# Recognition of a streptococcal DUF6429 protein by an antibody Fv

The target was a DUF6429 family protein from a species of Streptococcus. The site considered here spans helices, strands and loops, and mixes acidic and other polar side chains with aromatic and aliphatic ones.

Target sequence: MVKRSAEQAQLDLTLALMYLNRFRERLPKSWGDVKAPYQSWKDYDFDVINQLDEDALIYQSSHRAKYITLTEDGIARAKAILSELEIEDFDF

Starting Fv: VH: EVQLQESGPGLVQPSQSLSITCTVSGFSLSSYAVHWVRQSPGKGLEWLGVIWSQGTKSYNAAFISRLSISKDNSKSQVFFKMNSLQTNDTAIYFCVRMLKSSRSLAYWGQGTLVTVSA VL: DVLMTQTPLSLPVSLGDQASISCRSSQTLVLGDGPFFLEWYLQKPGQSPKLLIYKVSNRASGVPDRFSGSGSGTDFTLKISRVEAADLGVYYCFQSVRSPRTFGGGTKLEIK

Predicted structure:
């Protein structure tokens, strides 16, 4: 396999960390089986966050927001990274 | 100006593989994602997958076992390959560039018709 | 998959009429505390789909203001205040928040 660049690794590992550190707001049961998306605190390099947002792997409502929201594409990519690294996925 | 052009085989036999090349101009593949969408009489418009600017891919789970997307940034080309075609894979196949700020499918190729027939 | 249900399937109109097209999703289209990611596309005969509306109510560049979108949650509407011949074709709604991204079945706007 071709080794990934350090830049790509920074993007991949940051996304994986966002997923590992994710949290989810609990929604009212009256809304049915709707679940809030997963979020993560914005504790990472701004250039990395901006690139992940531009690639639609996360969503940030503004550069000043305190957290990001993981997109379903971002979750799928993070799970693939965890699998490559042989890291066990988990649910709350 | 942003342009995308699909080039495919036209006719494919059942069980064979489909390969389509999307050639882009007016933007860099290192900066923008390219999506694939098809349109068929039976299923209408279906989103198939995406290759992101950094080269990672996301696939519609219904196609993940037989779909592969890749690209060559220096040639400005995206490659779509789908294995094990059946007659219900007959469709017009589009490559599409996303508009980053809106996450919308703003720039479409003209599409290439692929017919799967014995 | 998120099911996107459009009504009506066919909408016959006279030029100058108002038209209204409904799209209902099987799940909410909000992404975090951000906007709803619901889009509208128009496909004219022999052409590729073209973006009209993104994030429910924002018109794409060059789209006239007689097109307006509204809605929230799972229920969304596209209105055309005064239909012109250039507006005829098939309208699709599209969600981009749930994987896989999914389109509605289409609504054909046609002359009576």
């Amino acid at each position: 396999m071709v080794k990934r660049s350090a830049e790509q690794a920074q993007l991949d590992l940051t996304l994986a960390l966002m997923y590992l550190n994710r949290f989810r707001e609990r929604l009212p049961k009256s809304w049915g089986d709707v679940k809030a998306p997963y979020q993560s605190w914005k504790d990472y390099d701004f250039d990395v966050i901006n690139q992940l947002d531009e690639d639609a792997l996360i969503y940030q409502s503004s550069h000043r927001a305190k957290y990001i929201t993981l997109t379903e594409d971002g979750i799928a990519r993070a799970k693939a990274i965890l699998s490559e690294l042989e890291i066990e996925d988990f649910d709350f | 100006e942003v342009q995308l052009q699909e080039s495919g085989p036209g006719l494919v036999q059942p069980s064979q593989s489909l390969s389509i090349t999307c050639t882009v101009s007016g933007f860099s593949l290192s900066s923008y994602a390219v999506h694939w969408v098809r349109q068929s009489p039976g299923k209408g418009l279906e989103w198939l997958g995406v290759i992101w600017s950094q080269g990672t891919k996301s696939y519609n789970a219904a196609f993940i076992s037989r779909l592969s997307i890749s690209k060559d940034n220096s040639k400005s080309q995206v490659f779509f390959k789908m294995n094990s075609l059946q007659t219900n894979d007959t469709a017009i196949y589009f490559c599409v560039r996303m508009l980053k700020s809106s996450r919308s499918l703003a720039y479409w190729g003209q599409g290439t018709l692929v017919t799967v027939s014995a | 998959d998120v099911l996107m249900t459009q009504t009506p399937l066919s909408l016959p109109v006279s030029l100058g009429d108002q038209a209204s097209i409904s799209c209902r999703s099987s799940q909410t289209l909000v992404l975090g505390d951000g906007p709803f990611f619901l889009e509208w596309y128009l496909q004219k005969p022999g052409q590729s789909p073209k973006l009209l509306i993104y994030k429910v109510s924002n018109r794409a560049s060059g789209v006239p203001d007689r097109f307006s979108g509204s809605g929230s949650g799972t229920d969304f509407t596209l209105k055309i205040s005064r239909v012109e011949a250039a507006d005829l074709g098939v309208y699709y709604c599209f969600q981009s928040v749930r994987s896989p991204r999914t389109f509605g079945g289409g609504t054909k706007l046609e002359i009576k």

The prefixes H: and L: mark the binder's heavy and light chains, and target residues have no prefix. Numbering is sequential along each chain and follows no antibody scheme. A script chose the mutations, and each variant was built on and compared with the working design, the best so far. All structures and binding effects are computed estimates that only experiment could confirm.

## The heavy- and light-chain binding loops

Swapping in L:L31R + L:S99L gave a weaker predicted binder. Neither the starting design nor this variant could be placed reliably on the target, so contacts could not explain the effect of adding charge to CDR-L1 and a hydrophobic side chain to CDR-L3.

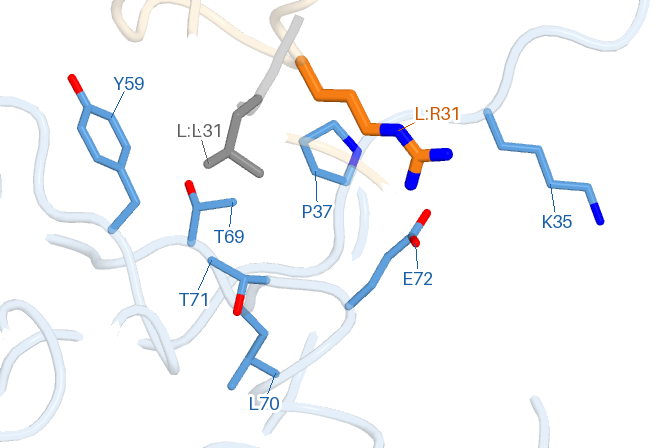
L:L31R near P37, Y59 and T69, with the old side chain in gray, the new one in orange and target residues in blue. Dashes in these pictures mark polar contacts in a single prediction; only those that persist from model to model count as bonds in the text.

Carrying L:G32W + L:G34A + L:R98Y + L:R101F, the Fv was predicted to bind more weakly than the starting design. Two flexible glycines were lost from CDR-L1 and two CDR-L3 arginines became aromatic, but no definite binding mode emerged.

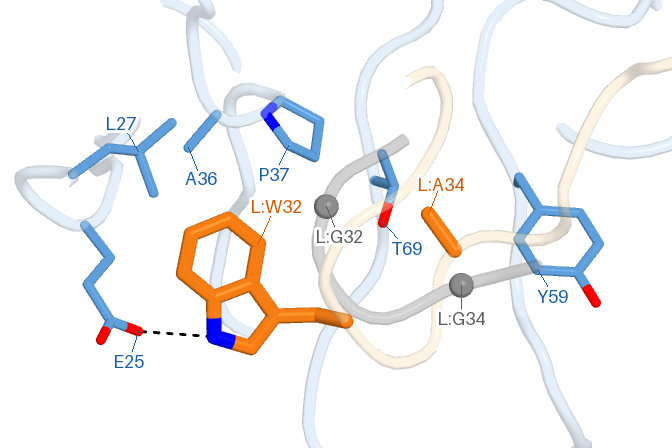
L:G32W + L:G34A near E25, L27 and P37, with the old binder laid onto the new pose.

With H:S53T + L:L31I + L:D33W + L:P35L in place, modelled binding was weaker. CDR-L1 traded an acid and a proline for large hydrophobic residues, and the Fv's position remained uncertain.

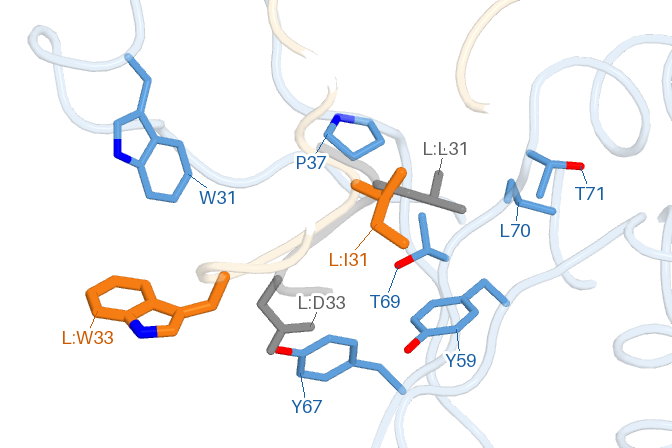
L:L31I + L:D33W near the target's W31, Y59 and Y67.

The computed interaction between the target and the H:W52R + H:S101L + L:S99T variant suffered. The mutations altered CDR-H2, CDR-H3 and CDR-L3 together, with no dependable complex in which to trace the cause.

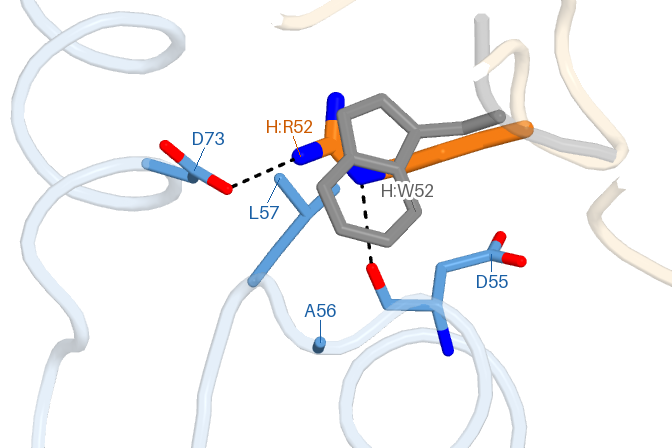
H:W52R near D55, L57 and D73.

Introducing H:S53E + H:R103K lowered the predicted affinity. An added carboxylate might be unwelcome near an acidic surface, but without a settled orientation this remained conjecture.

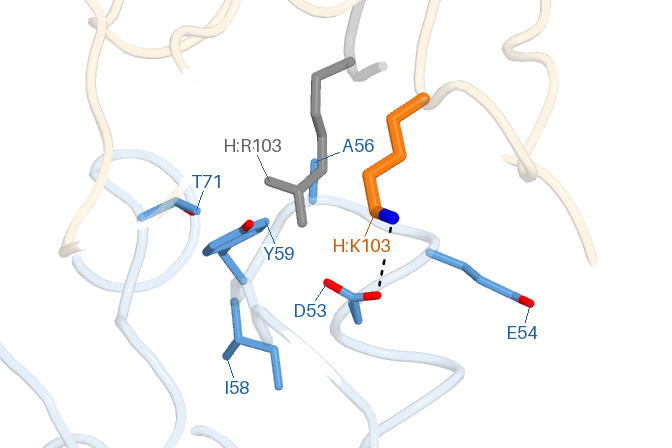
H:R103K near D53, E54 and Y59.

When H:S53Y + H:R103V + L:L31N was introduced, predicted binding declined. CDR-H2 gained a ring, CDR-H3 lost a charge and CDR-L1 became more polar, again without interpretable contacts. The starting Fv remained the working design.

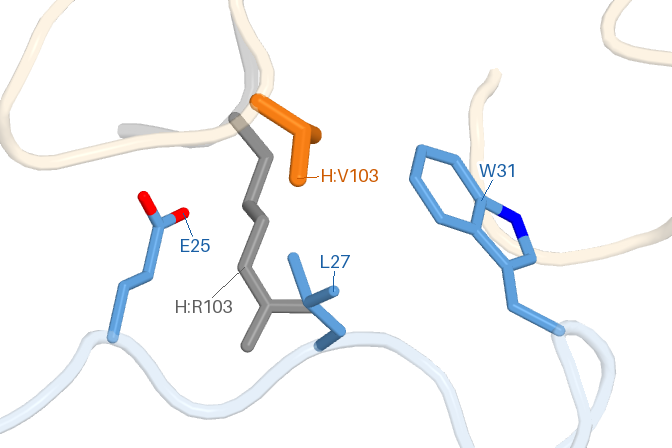
H:R103V near the target's E25, L27 and W31, with the old binder superimposed on the new pose.

## The light chain and CDR-L3

Swapping in L:F37M + L:A60L + L:R98H + L:S99T produced a stronger predicted binder, which became the working design. The Fv now had a defined position, with CDR-L3 against two acidic residues of a helix. L:H98 lay against E72 and hydrogen-bonded to it, while L:T99 made a backbone hydrogen bond to E72 and also bonded to D73. Histidine and threonine can both donate hydrogen bonds to carboxylates.

L:M37 and L:L60 made no persistent contact with the target, though indirect effects were possible. No single mutation could be credited, and L:S99T had already appeared in a less favorable combination.

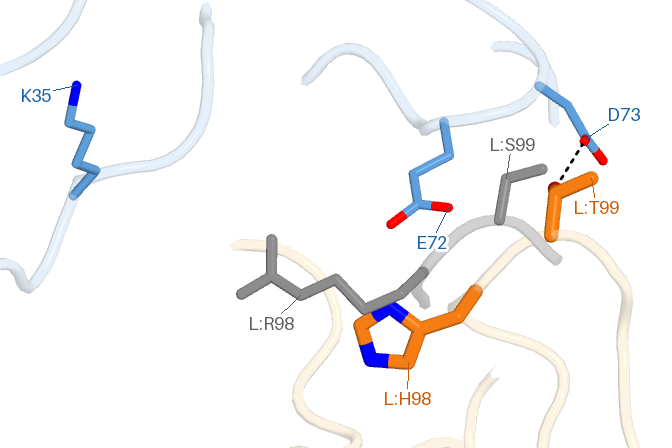
L:S99T + L:R98H beside K35, E72 and D73.

## The acidic helix and the surface around Y59

Carrying H:Q54R + H:R103L, the Fv was expected to bind far more weakly than the working design. H:Q54 had rested against Q8. H:R103 had formed a salt bridge with D53, hydrogen-bonded to the backbone of D53 and I58, and packed against A56 and Y59. Leucine could supply none of those polar interactions, which may be why the variant lost its defined position, although the arginine at H:54 could also have contributed.

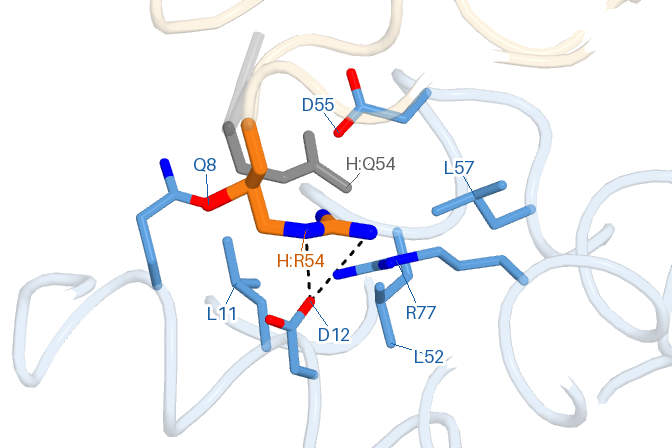
H:Q54R near Q8, L11 and D12.

With H:S58Q + H:R103G + L:L31P in place, computed binding was far weaker, and the complex became uncertain. H:S58 had only grazed D73, whereas H:R103 and L:L31 had both lain against Y59. Glycine removed the arginine side chain entirely and proline constrained the CDR-L1 backbone, so either could have unsettled the interface.

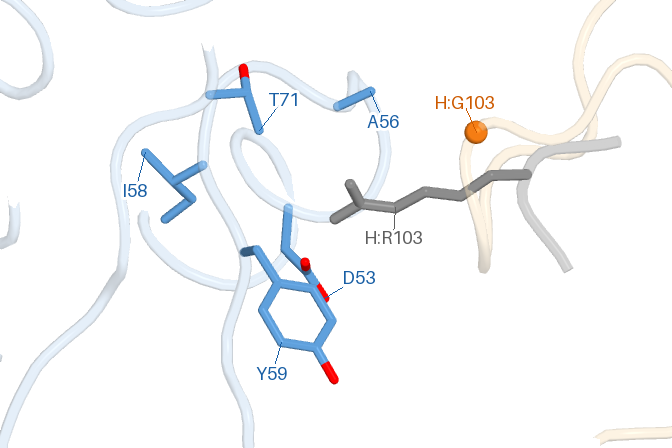
H:R103G near D53, A56, I58 and Y59.

The predicted interaction with the H:W52K + H:Q54L + L:L31Y + L:D33S variant suffered greatly. Every replaced residue had been engaged: H:W52 with D55, L57 and D73, H:Q54 with Q8, L:L31 with Y59, and L:D33 through a hydrogen bond to Y67. No reliable new arrangement showed which change mattered most.

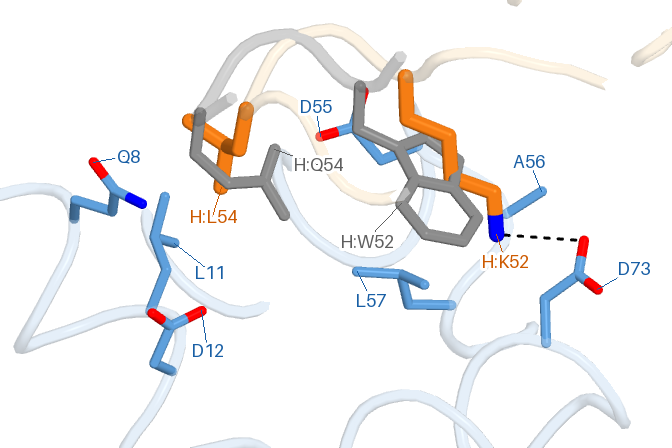
H:W52K + H:Q54L near Q8, D55, L57 and D73.

Introducing L:L31I + L:D33Q sharply lowered the modelled affinity and left the binding mode unresolved. Isoleucine branches closer to the backbone than leucine, and glutamine is neutral and longer than aspartate. These modest changes may have disturbed the packing on Y59, the hydrogen bond to Y67, or both.

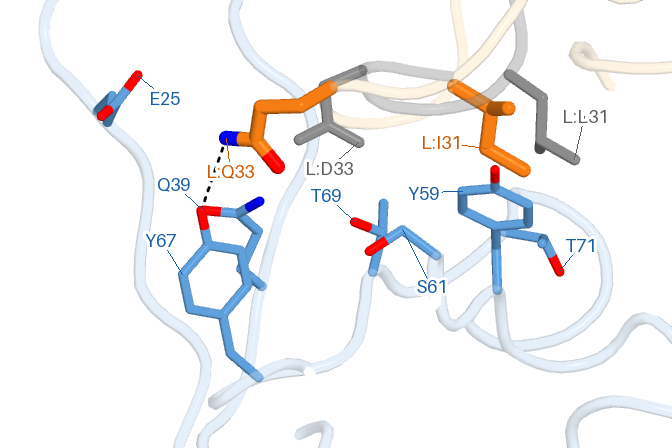
L:D33Q + L:L31I near Y59, Y67 and T69.

When H:K100R + H:R103S + L:P35Y + L:V97A was introduced, predicted binding declined steeply, and the Fv could no longer be placed with confidence. In the working design, H:K100 and H:R103 had formed salt bridges with E54 and D53 respectively, L:P35 had leaned on Y59, and L:V97 had skimmed E72. Shortening H:R103 to serine was one plausible cause among several.

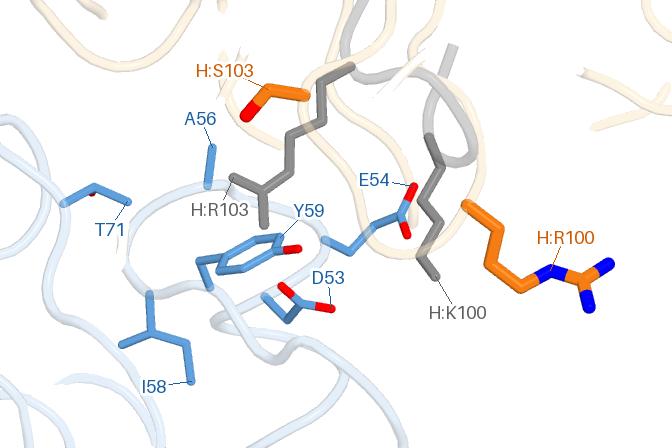
H:R103S + H:K100R near D53, E54 and Y59.

## CDR-H2 and the patch around the target's W31

Swapping in H:W52R + H:S101L + L:V30Y gave a far stronger predicted binder, which was carried forward. H:R52 kept the tryptophan's packing against D55 and L57, and added a hydrogen bond to the D55 backbone and a salt bridge with D73. Its long, positively charged side chain suited a leucine flanked by acids. The other two positions had lacked stable contacts. Now H:L101 reached Q60 and H63, while L:Y30 hydrogen-bonded to E25 and settled against E25, L27, W31 and P37, a largely nonpolar patch suited to an aromatic ring.

The Fv also shifted. The backbones of H:S31 and H:S53 bonded to Q51 and D55 respectively, and H:Y32 met E54. H:K100 and H:R103 lost their salt bridges, and the latter its bond to the D53 backbone. Both heavy-chain mutations had earlier been part of an unfavorable variant, suggesting that any benefit from them depended on the accompanying light chain.

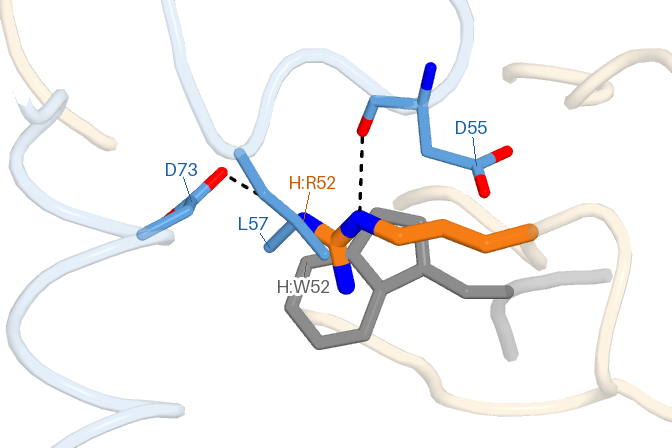
H:W52R beside D55, L57 and D73.

Carrying H:S31T + H:S53L + H:T56Y, the Fv was predicted to bind far more weakly. H:S53 had hydrogen-bonded to Q51 and D55, whereas leucine merely rested on D55, and H:T31 lost the backbone bond to Q51. H:Y56 added packing on L57 while keeping R77, and the H:K100 salt bridge returned, but H:Y32 left E54 and H:L101 left Q60 and H63. The gains apparently could not replace the close polar fit along the helix.

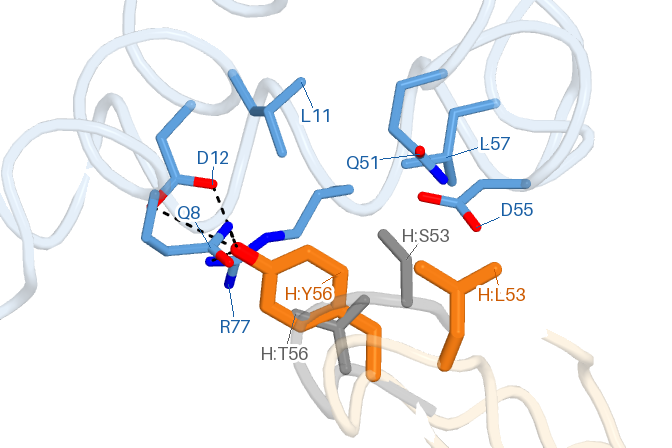
H:T56Y + H:S53L near Q51, D55, L57 and R77.

## CDR-H3 and CDR-L1 around Y59

With H:R103T + L:Y30V in place, modelled binding was weaker. Threonine lost the arginine's packing on Y59, and valine gave up all of the tyrosine's contacts with E25, L27, W31 and P37. H:L101 moved from Q60 and H63 toward N50, D53 and E54, and the L:L31 backbone lost its bond to T69. Both mutated positions may have needed longer side chains, though their effects could not be separated.

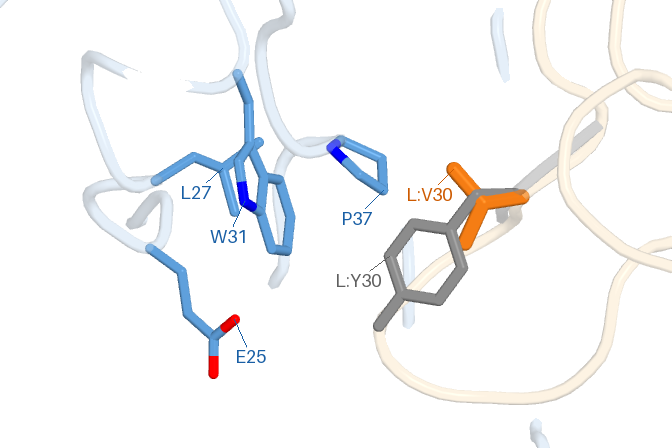
L:Y30V beside the target's E25, L27, W31 and P37.

The computed interaction with the H:R103M + L:P35D variant benefited, making it the working design. Since the shift, H:R103 had only packed against Y59. Methionine, also long and flexible, kept that contact and added T71, possibly sparing the interface an unpaired charge. L:D35 packed on Y59 and hydrogen-bonded to it, where proline had ceased to make lasting contact. Elsewhere, L:K55 lost its packing on Y59, and L:D33 gained a hydrogen bond to Q39 while approaching the like charge of E25.

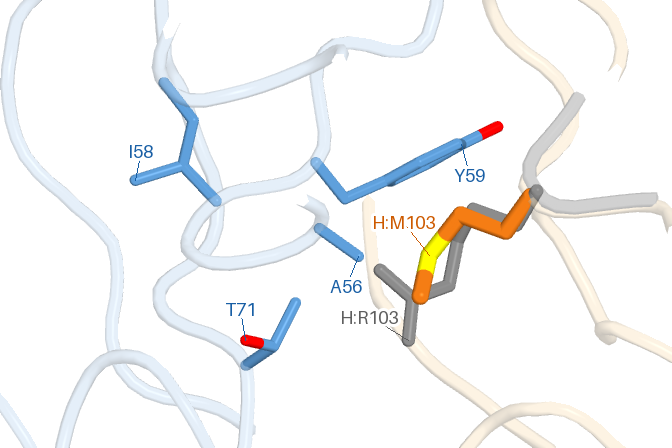
H:R103M beside A56, I58, Y59 and T71.

Introducing H:S31W + H:K100R + L:L31I kept the predicted affinity about the same, and the mutations were not retained. H:W31 preserved the bond to Q51 and L:I31 the bond to T69, presumably because both were made through the binder's backbone. Isoleucine still packed on Y59 but no longer on T69, and H:R100, like the lysine, only brushed E54. Packing by H:R52, H:L101 and H:M103 also changed. Tolerance of L:L31I here cast suspicion on L:D33Q in the earlier pair, although the background had differed.

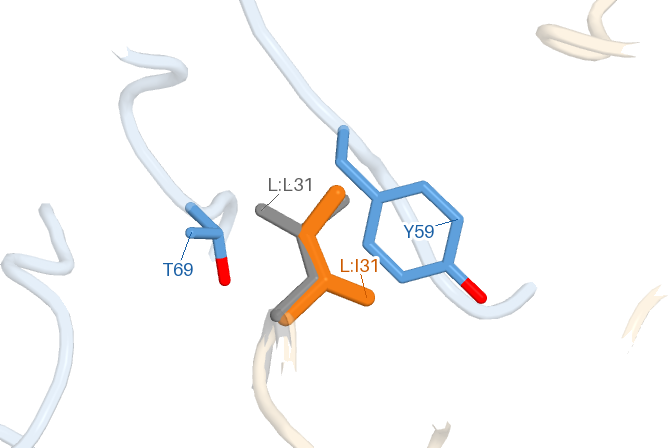
L:L31I beside Y59 and T69.

When H:A33S + H:L101I + L:G32E + L:F36Y was introduced, predicted binding declined. H:S33 gained a hydrogen bond to D55, and L:E32, replacing a glycine with only glancing contacts, bonded to S61 and T69 and lay against Y59 and Y67. However, H:I101 lost Q60 and H63, L:Y36 scarcely reached the target's W31, H:M103 left T71, and the L:L31 backbone bond to T69 disappeared. New polar contacts must repay the cost of shedding water, and these seemingly did not offset the losses.

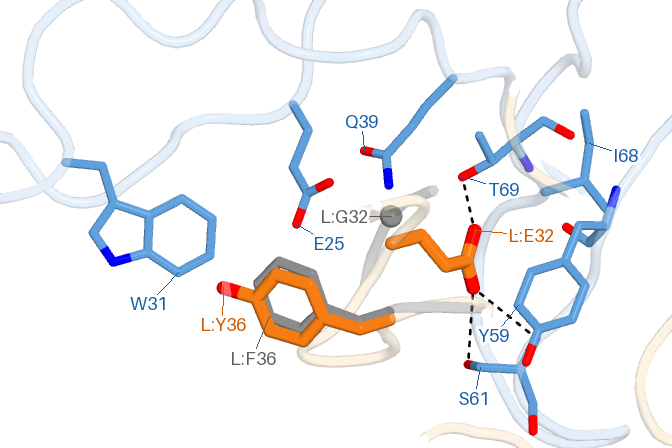
L:G32E + L:F36Y near the target's W31, Y59, S61 and T69.

## The interface as a whole

The best design was the H:R103M + L:P35D variant, which also inherited H:W52R + H:S101L + L:V30Y and L:F37M + L:A60L + L:R98H + L:S99T. It formed a confidently modelled interface and was predicted to bind far better than the starting Fv.

Final sequence: VH: EVQLQESGPGLVQPSQSLSITCTVSGFSLSSYAVHWVRQSPGKGLEWLGVIRSQGTKSYNAAFISRLSISKDNSKSQVFFKMNSLQTNDTAIYFCVRMLKLSMSLAYWGQGTLVTVSA VL: DVLMTQTPLSLPVSLGDQASISCRSSQTLYLGDGDFMLEWYLQKPGQSPKLLIYKVSNRLSGVPDRFSGSGSGTDFTLKISRVEAADLGVYYCFQSVHTPRTFGGGTKLEIK

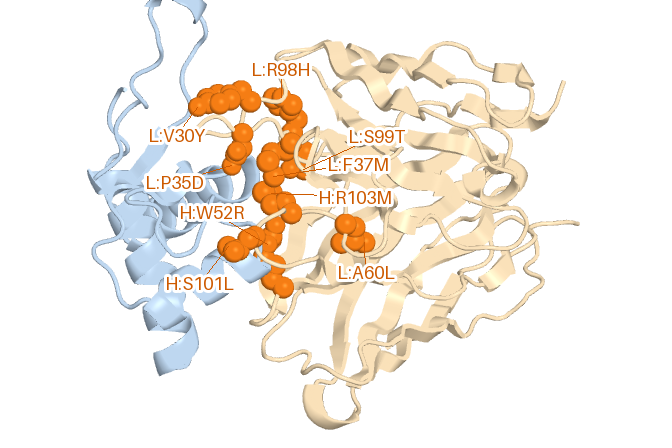
The final complex, with the target in pale blue, the binder in pale orange and side chains that differ from the start as orange spheres.

At the acidic helices, the predictions favored well-placed hydrogen-bond donors: arginine at H:52 for D55 and D73, a small serine at H:53 for Q51 and D55, glutamine at H:54 for E7, and histidine and threonine at L:98 and L:99 for E72 and D73. Around the target's W31 they favored aromatic residues, tyrosine at L:30 and phenylalanine at L:36. Y59 was best served by nonpolar side chains at H:103, L:31 and L:37, with hydrogen bonds from L:D35 and L:K55, while leucine at H:101 covered Q60 and H63.

The predictions disfavored combinations that enlarged H:53, put a short or branched residue at H:103, replaced H:Q54 or L:D33, or traded established packing for extra polar contacts. Because every variant carried several mutations, these preferences apply most securely to the residues as a set.